# Side-chain swaps in a nanobody against ribosomal protein eS6

The target is eS6, a protein of the small ribosomal subunit, from an unclassified member of the Halobacteriales. Its binding site combines strands bearing small side chains, such as alanine and threonine, with loops rich in acidic residues.

Target sequence: MAEFTVAVADPDDGTTYQVDVDGQDANRFVGREIGEEVDGGAVGLSGATLEITGGSDDTGRPMREDVRGTQLAEVLLDGGTGFEPTREGERRRVTVRGREVSDETRQINVRVASAGDADPADALGDG

Starting nanobody (VHH): EVKLVESGGGLVQPGGSLRLSCAASGFTVSDYYVGWYRQTPGKQRDLVADISGGGRTYYGDSVKGRFTISRDNTKNTVYLQMNSLKPEDTAVYYCARWQWLGFEPYYYWGQGTQVTVSS

Predicted structure:
């Protein structure tokens, strides 16, 4: 049974919300990739659309858009998700997760791609 | 050292066009989200447009159809073509790189370039 923590960024005010999802709500993310949209109802943002912008697995290995599938891969990075170089030209071989959400995923990062019925602050506050 | 240098701002009449450039150094533009934000006095910075590492683009509603973001990987530069400019577009425009750091987006900001659209 899939269970995720979803970080929801609101680009209009720069605020980020943390929403735990399970059951049918979590299932809406499984099989989706970085760059794809998910219905905002999955996190309580009725009418909104969310874009998946990243994520990580149980041990914190980051998902990368340029790696297909759900499996681990060792990649040589010069920057981006998984490796911040400290000097020009630095490269590092890093184990990362593919771009597709699966039951190995723990955290999913999204941003609000189109606004829904209510502001995220109103919708994601106490009900 | 991560560095973002904006250019191309200036004074333009309504209906006019400008092209902003963001020259990046210290990182490869195709590894991160890189985009344009704007700020008027007393307000927060608003996302205007960004482009993902893979080339997906995003536009704020107020600029869709008028602005186009693009990237030239060989020059490590991101552009914002602004057409049909309105007085409401007057702002300081910032280039930024961002990525997720845990549960929060983390940004590196340029110094900004002024765009003024005067009627």
């Amino acid at each position: 049974m899939a269970e995720f923590t979803v970080a929801v960024a609101d680009p209009d005010d720069g605020t980020t919300y943390q929403v735990d999802v399970d059951g049918q709500d979590a299932n809406r993310f499984v099989g989706r990739e970085i760059g794809e949209e998910v219905d905002g109802g999955a996190v309580g943002l009725s009418g909104a659309t969310l874009e998946i912008t990243g994520g990580s697995d149980d041990t914190g290995r980051p998902m990368r858009e340029d790696v297909r599938g759900t499996q681990l891969a060792e990649v040589l990075l010069d920057g981006g998700t998984g490796f911040e170089p400290t000097r020009e030209g630095e490269r590092r071989r890093v184990t990362v997760r593919g771009r597709e959400v699966s039951d190995e995923t723990r955290q999913i990062n999204v941003r609000v791609a189109s606004a829904g019925d209510a502001d995220p602050a109103d919708a994601l506050g106490d009900g | 050292e991560v560095k973002l240098v904006e250019s191309g701002g200036g004074l333009v009449q309504p209906g006019g066009s400008l092209r902003l450039s963001c020259a990046a150094s210290g990182f490869t533009v195709s590894d991160y989200y890189v985009g344009w934000y704007r700020q008027t006095p007393g307000k927060q910075r608003d996302l205007v447009a960004d482009i993902s590492g893979g080339g997906r683009t995003y536009y704020g509603d107020s600029v869709k159809g008028r602005f186009t973001i693009s990237r030239d990987n060989t020059k490590n530069t991101v552009y914002l073509q602004m057409n049909s400019l309105k007085p409401e577009d007057t702002a300081v425009y910032y280039c930024a790189r961002w990525q997720w750091l845990g549960f929060e987006p983390y940004y590196y900001w340029g110094q900004g370039t002024q765009v003024t659209v005067s009627s």

Residues are numbered sequentially along each chain, without an antibody scheme. All structures are computed, and each swap's effect is inferred from the predicted interface rather than measured.

In the starting model, the binder's CDR1 loop lies against target residues Asp78 to Glu84. CDR2 meets the target's Glu51, Glu65 and Arg111, while CDR3 covers the strands around Ala7. Each mutant is built on, and compared with, the best design so far, called the reference.

## V34T and G55V

The mutant carries V34T and G55V; predicted binding is greatly diminished. Neither binder position touches the target steadily, before or after, but neighbouring Gly54 loses its backbone hydrogen bond to target Glu65. Valine may restrict a CDR2 turn that suits glycine, although an effect of Thr34 on the fold is also possible.

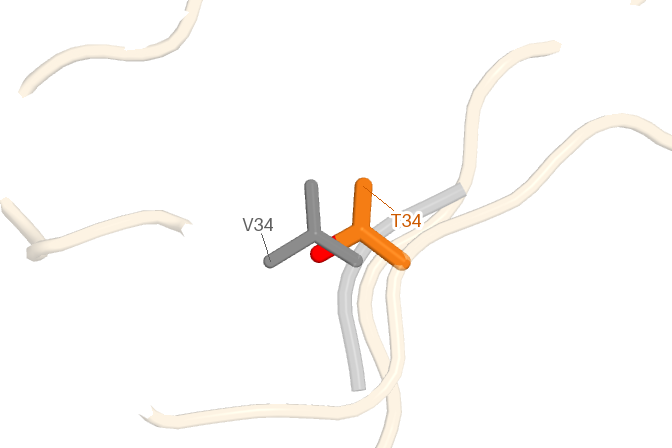
Close-up of V34T, with the old side chain gray and the new one orange; target residues, blue in other close-ups, are too distant to be drawn. In every panel, a dashed line is a polar contact in that particular model; only those that persist from model to model count as bonds in the text.

## Q99E and Y106E

Once Q99E and Y106E are in the sequence, affinity is predicted to be higher. Binder Gln99 only grazes target Gly80 and Glu84, whereas Glu99 rests against Thr81. Binder Tyr33 also gains a hydrogen bond to the backbone of target Thr53. Position 106 has no steady contact in either form, but its contribution cannot be separated. This mutant becomes the reference.

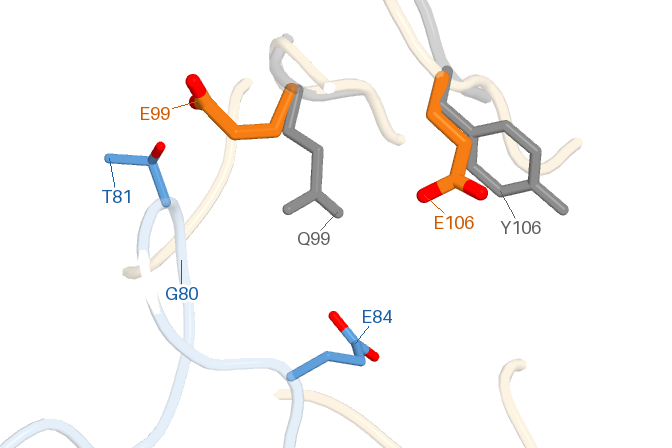
Q99E and Y106E, with target Gly80, Thr81 and Glu84.

## Y33G and R56P

With Y33G and R56P, computed binding comes out far weaker than for the reference, and no reliable pose emerges. In the reference, binder Tyr33 lies against target Thr53, and binder Arg56 forms salt bridges with target Glu51 and Glu65. Glycine offers no ring and proline no charge, so either swap could be costly.

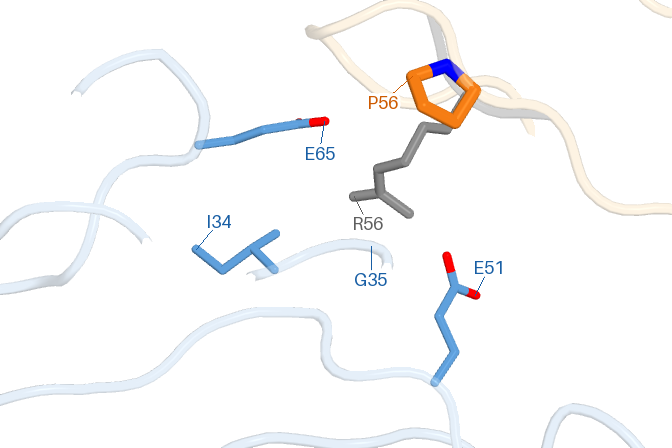
R56P laid onto the reference pose, with target Ile34, Gly35, Glu51 and Glu65.

## D31S and P105L

Provided D31S and P105L are present, the binder's hold is expected to tighten greatly. Binder Asp31 places its negative charge near target Asp78; neutral Ser31 hydrogen bonds to that residue instead and stays against Gly79. In CDR3, Pro105 scarcely reaches the target, whereas Leu105 packs against its Ala9 and Gly14.

Binder Leu47 and Phe103 add backbone hydrogen bonds to target Asp12 and Thr16, respectively, and binder Tyr107 meets target Gly14, though binder Trp100 stops packing against target Thr53. Relief of repulsion and fuller packing may both contribute. The swaps join Q99E and Y106E in the new reference.

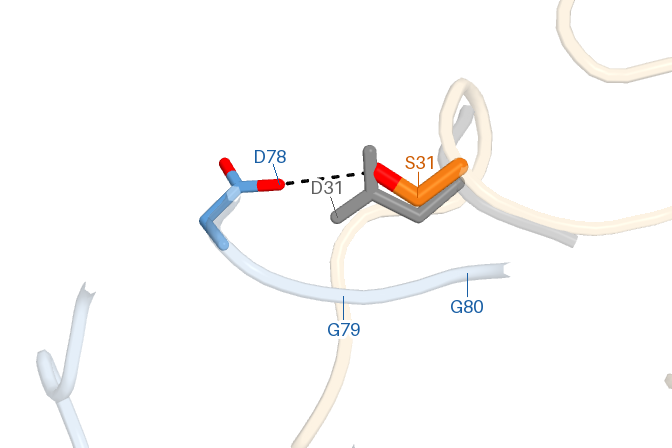
D31S, with target Asp78, Gly79 and Gly80.

## G53S and R97S

Between the reference and the G53S, R97S mutant, the better predicted binder is the reference, by far. Binder Ser53 gains a hydrogen bond to target Glu65, but Ser97 cannot replace Arg97's salt bridge to target Glu84. Binder Glu99 now lies near that acid, and CDR1 loses contacts with target Asp78 and Gly79. The arginine may help balance charge in this acidic region.

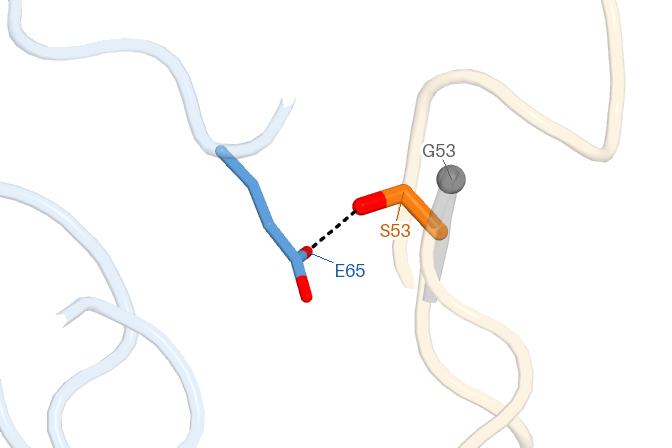
G53S beside target Glu65.

## Y33K and W100H

This mutant combines Y33K and W100H; modelled binding is sharply diminished, leaving the pose uncertain. In the reference, binder Trp100 covers target Ala7, Ala9, Thr16 and Asn109 and hydrogen bonds to Thr53. Histidine probably covers less of this surface, while lysine removes the binder ring that lies on target Thr53.

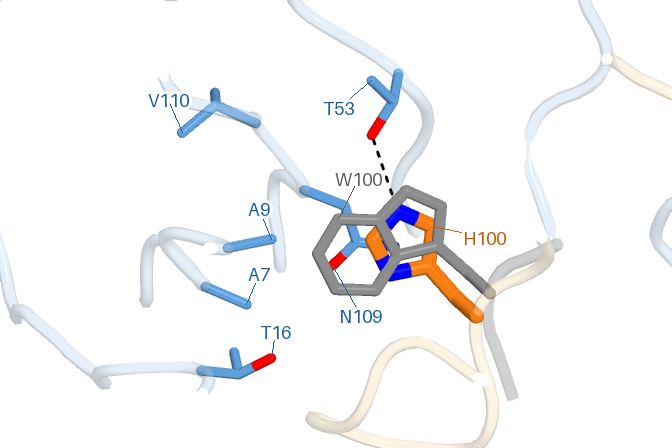
W100H, with target Ala7, Ala9, Thr16, Thr53 and Asn109.

## R56G and F103M

Once R56G and F103M are introduced, predicted affinity is much lower. Binder Met103 keeps phenylalanine's contacts with target Thr5, Thr16, Gln18 and Gln107 and adds Ala7. Binder Gly56, however, gives up the salt bridges to target Glu51 and Glu65, and binder Glu99 leaves target Thr81. The missing arginine is the likelier cause, though neither swap is tested alone.

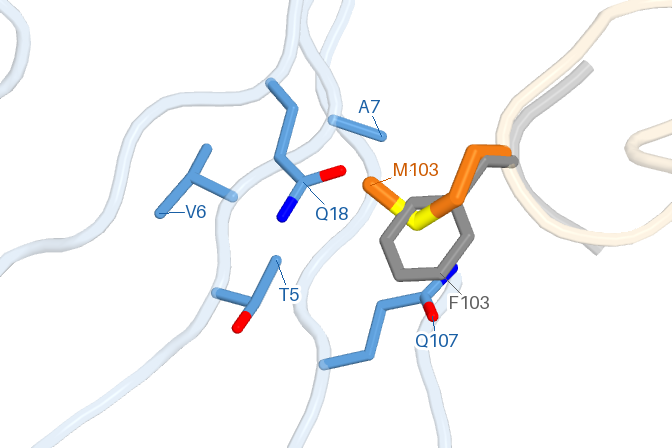
F103M, with target Thr5, Ala7, Gln18 and Gln107.

## Y32S and W100N

With Y32S and W100N, predicted binding falls far below that of the reference, and the binder cannot be placed reliably. In the reference, binder Tyr32 lies over target Gly79 and Gly80, hydrogen bonding to the Gly80 backbone and to Glu84. Glycines expose backbone on which a ring can rest. Serine is probably too short to do the same, and asparagine lacks the breadth of Trp100.

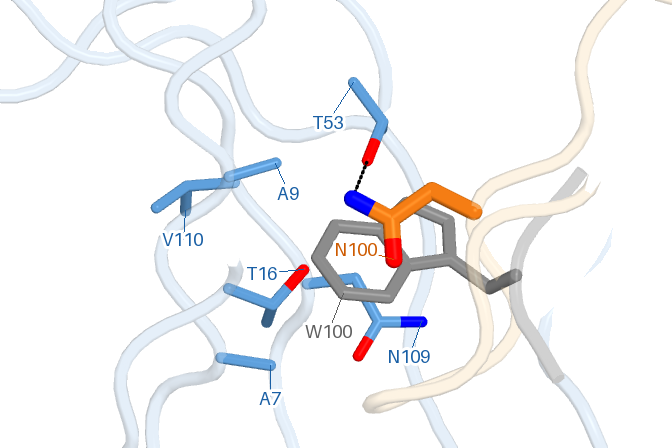
W100N among target Ala7, Ala9, Thr16, Thr53 and Asn109.

## S31Y and R56K

When S31Y and R56K are present, the binder's hold is predicted to loosen. Binder Tyr31 keeps the hydrogen bond to target Asp78 and spreads along that loop, while binder Tyr32 loses target Gly79. Binder Lys56 pairs with target Glu37 instead of Glu51 and Glu65, and CDR2's hydrogen bonds to Glu65 disappear. Keeping a positive charge need not keep arginine's partners.

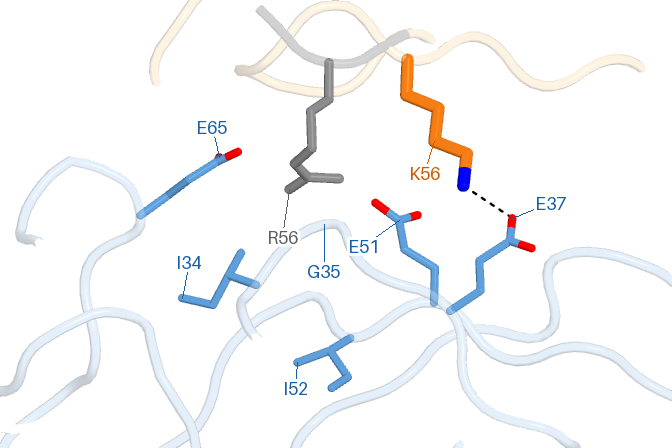
R56K, with target Gly35, Glu37, Glu51 and Glu65.

## S31Y and G102T

Of the reference and the S31Y, G102T mutant, the reference is expected to bind better. Binder Thr102 retains glycine's backbone hydrogen bond to target Gln107. Binder Tyr31 again covers target Asp78 to Gly80, and its neighbour Tyr32 loses contact with the glycines there. The tyrosines may compete for the same surface, although a cost from Thr102 remains possible.

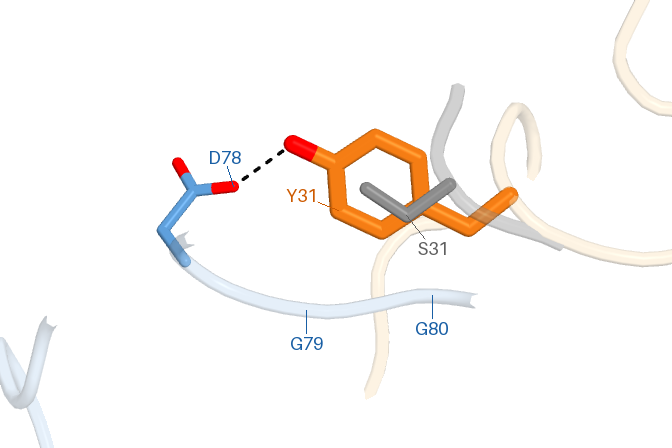
S31Y beside target Asp78, Gly79 and Gly80.

## F103L and Y107L

The mutant carries F103L and Y107L; computed binding is diminished. Binder Leu103 keeps target Gln107 and the backbone bond to Thr16 but no longer reaches Thr5 or Gln18. Binder Leu107 loses tyrosine's contact with target Gly14, and hydrogen bonds to target Asp12 and Thr81 also go. Leucine is hydrophobic but apparently spans less surface than these rings.

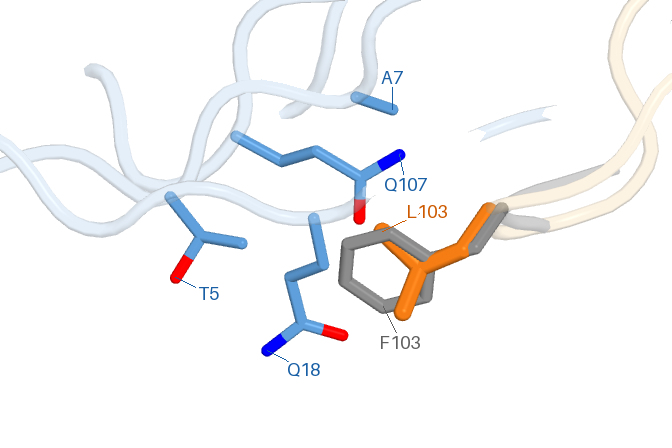
F103L, with target Thr5, Ala7, Gln18 and Gln107.

## Y32L and G53A

Once Y32L and G53A are in place, affinity is expected to be much lower. Binder Leu32 only brushes target Gly80 and has no hydroxyl to offer Glu84, while adjacent binder Ser31 loses its contacts. Binder Ala53, like glycine, hardly meets target Glu65, but binder Ser52 loses its hydrogen bond to that acid. Both CDR1 and CDR2 thus appear disturbed.

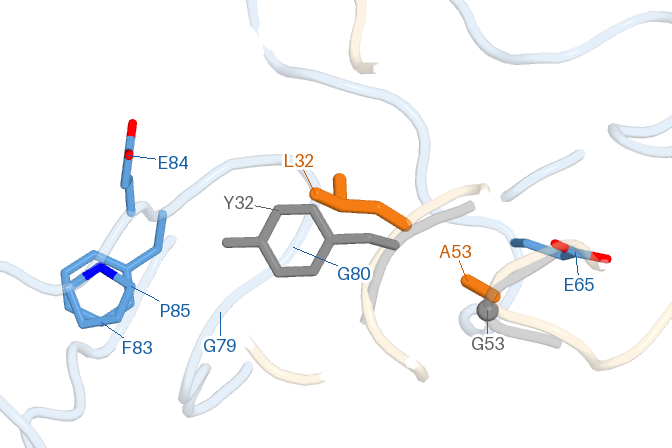
Y32L and G53A, with target Glu65, Gly79, Gly80 and Glu84.

## Y32F and S52N

With Y32F and S52N, modelled binding comes out far weaker than for the reference. Binder Phe32 still rests on target Gly80 but loses Gly79 and tyrosine's hydrogen bonds. Binder Asn52 fails to reproduce serine's hydrogen bond to target Glu65. Each swap removes a hydroxyl, suggesting that precise polar contacts matter at one or both positions.

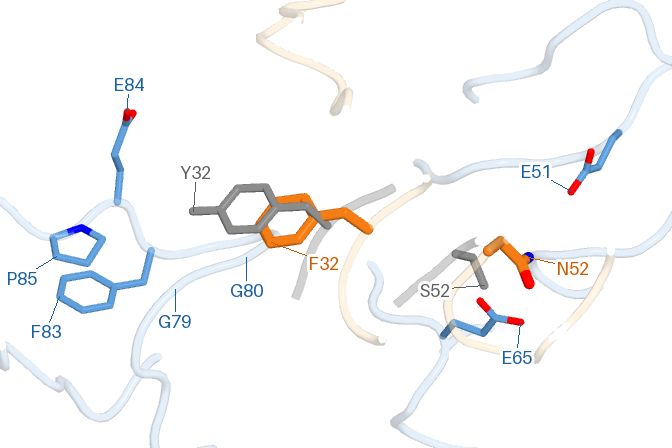
Y32F and S52N, with target Glu51, Glu65, Gly80 and Glu84.

## D50G and L105G

Provided D50G and L105G are present, the predicted hold loosens greatly, and no dependable pose remains. The swaps delete the binder carboxylate that pairs with target Arg111 and the leucine side chain that covers target Ala9 and Gly14. Either loss could matter, as could the flexibility that glycine adds.

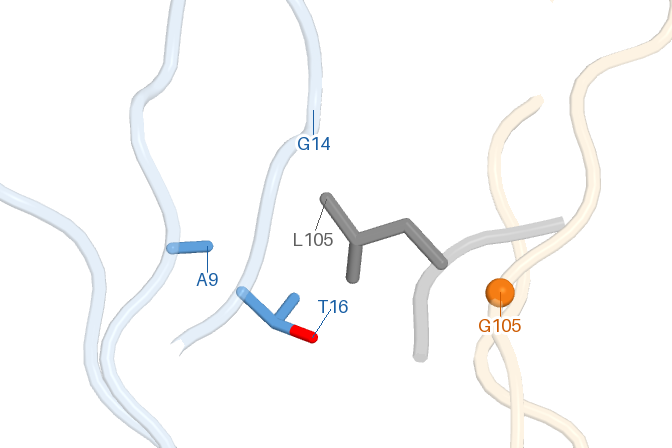
L105G laid onto the reference pose, with target Ala9, Gly14 and Thr16.

## Y32H and W100R

Between the reference and the Y32H, W100R mutant, the prediction strongly favors the reference. The mutant's placement is uncertain, so its contacts cannot be read. Binder His32 may fall short of tyrosine's hydrogen-bond partners, while Arg100 would bring a charge onto the nonpolar methyl groups of target Ala7 and Ala9.

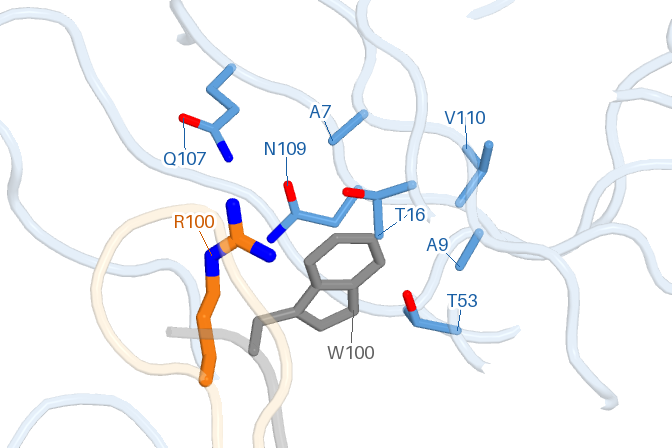
W100R laid onto the reference pose, with target Ala7, Ala9, Thr53 and Asn109.

## Y32Q and W100N

This mutant combines Y32Q and W100N; predicted binding is greatly diminished. The pose shifts, binder Gln32 has no steady contact, and Ser31 leaves the target loop. Binder Asn100 still touches target Ala9 and Asn109 and hydrogen bonds to the backbones of Ala7 and Val110. These new bonds apparently cannot repay the loss of the aromatic side chains.

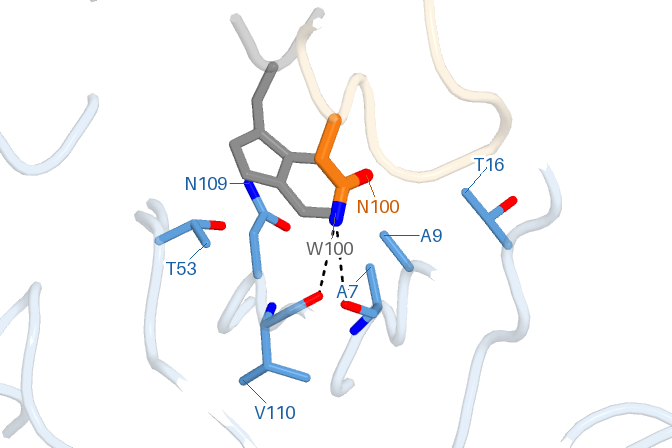
W100N, with target Ala7, Ala9, Asn109 and Val110.

## S31D and L105Y

Once S31D and L105Y are in the sequence, computed affinity is far lower, with no trustworthy pose. Binder Asp31 would return a negative charge to the vicinity of target Asp78. Tyrosine may also be too bulky where binder Leu105 fits against target Ala9 and Gly14, and the two explanations cannot be separated.

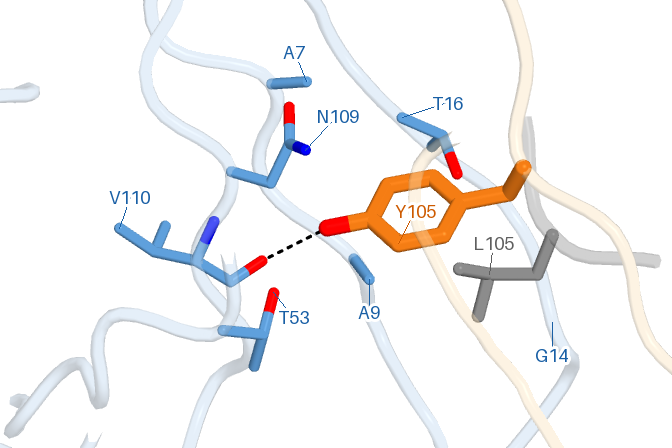
L105Y, with target Ala7, Ala9, Gly14 and Thr16.

## W100Q and F103N

With W100Q and F103N, predicted binding comes out weaker than for the reference. Binder Gln100 keeps target Ala9, Asn109 and the hydrogen bond to Thr53, and bonds to the Ala7 backbone. Binder Asn103 hydrogen bonds to target Gln18 but loses Thr5 and Gln107, and CDR1 also sheds contacts. Glutamine's partial imitation of tryptophan may explain why this mutant suffers less than the others altered at position 100, though their partner swaps differ.

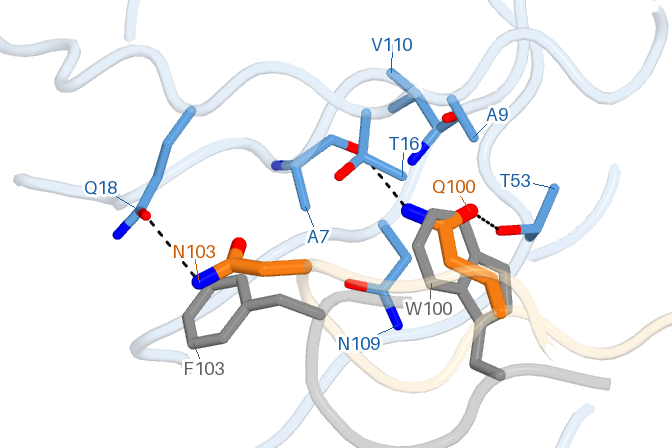
W100Q and F103N, with target Ala7, Ala9, Gln18, Thr53 and Asn109.

## What the target asks of a binder

The best design carries D31S, Q99E, P105L and Y106E. It is predicted to bind far better than the start, and its interface is modelled with confidence.

Final sequence: EVKLVESGGGLVQPGGSLRLSCAASGFTVSSYYVGWYRQTPGKQRDLVADISGGGRTYYGDSVKGRFTISRDNTKNTVYLQMNSLKPEDTAVYYCARWEWLGFELEYYWGQGTQVTVSS

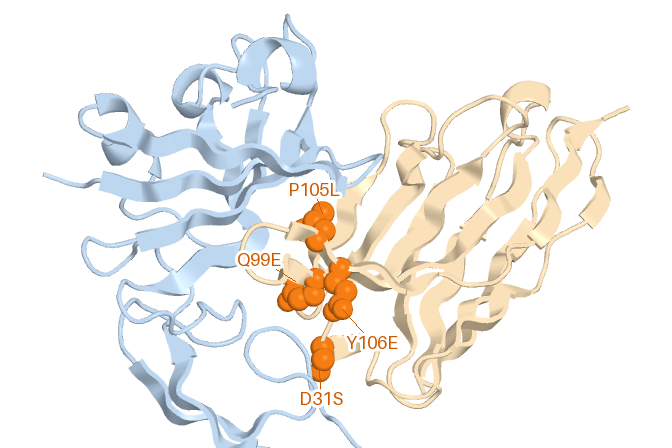
The final complex, with the target pale blue, the binder pale orange and side chains that differ from the start as orange spheres.

Because the swaps come in pairs, preferences at single positions are inferences. On the target's strands, the predictions favor broad binder rings: Trp100 over target Ala7 and Ala9, Phe103 across target Thr5 and Gln18, and Tyr33 on target Thr53. A medium-sized hydrophobic side chain, leucine, suits binder position 105.

Along the target loop from Asp78 to Glu84, they favor a small, neutral serine at binder position 31, tyrosine's ring and hydroxyl at 32, arginine at 97 and glutamate at 99, which engages target Thr81. In CDR2, they favor Arg56 against target Glu51 and Glu65, Ser52 bonding to the latter, Asp50 opposite target Arg111, and glycines in the turn.

The predictions argue against an acid beside target Asp78, bulk that crowds binder Tyr32, smaller or charged replacements for the central rings, and giving up a salt bridge even when a new hydrogen bond appears elsewhere.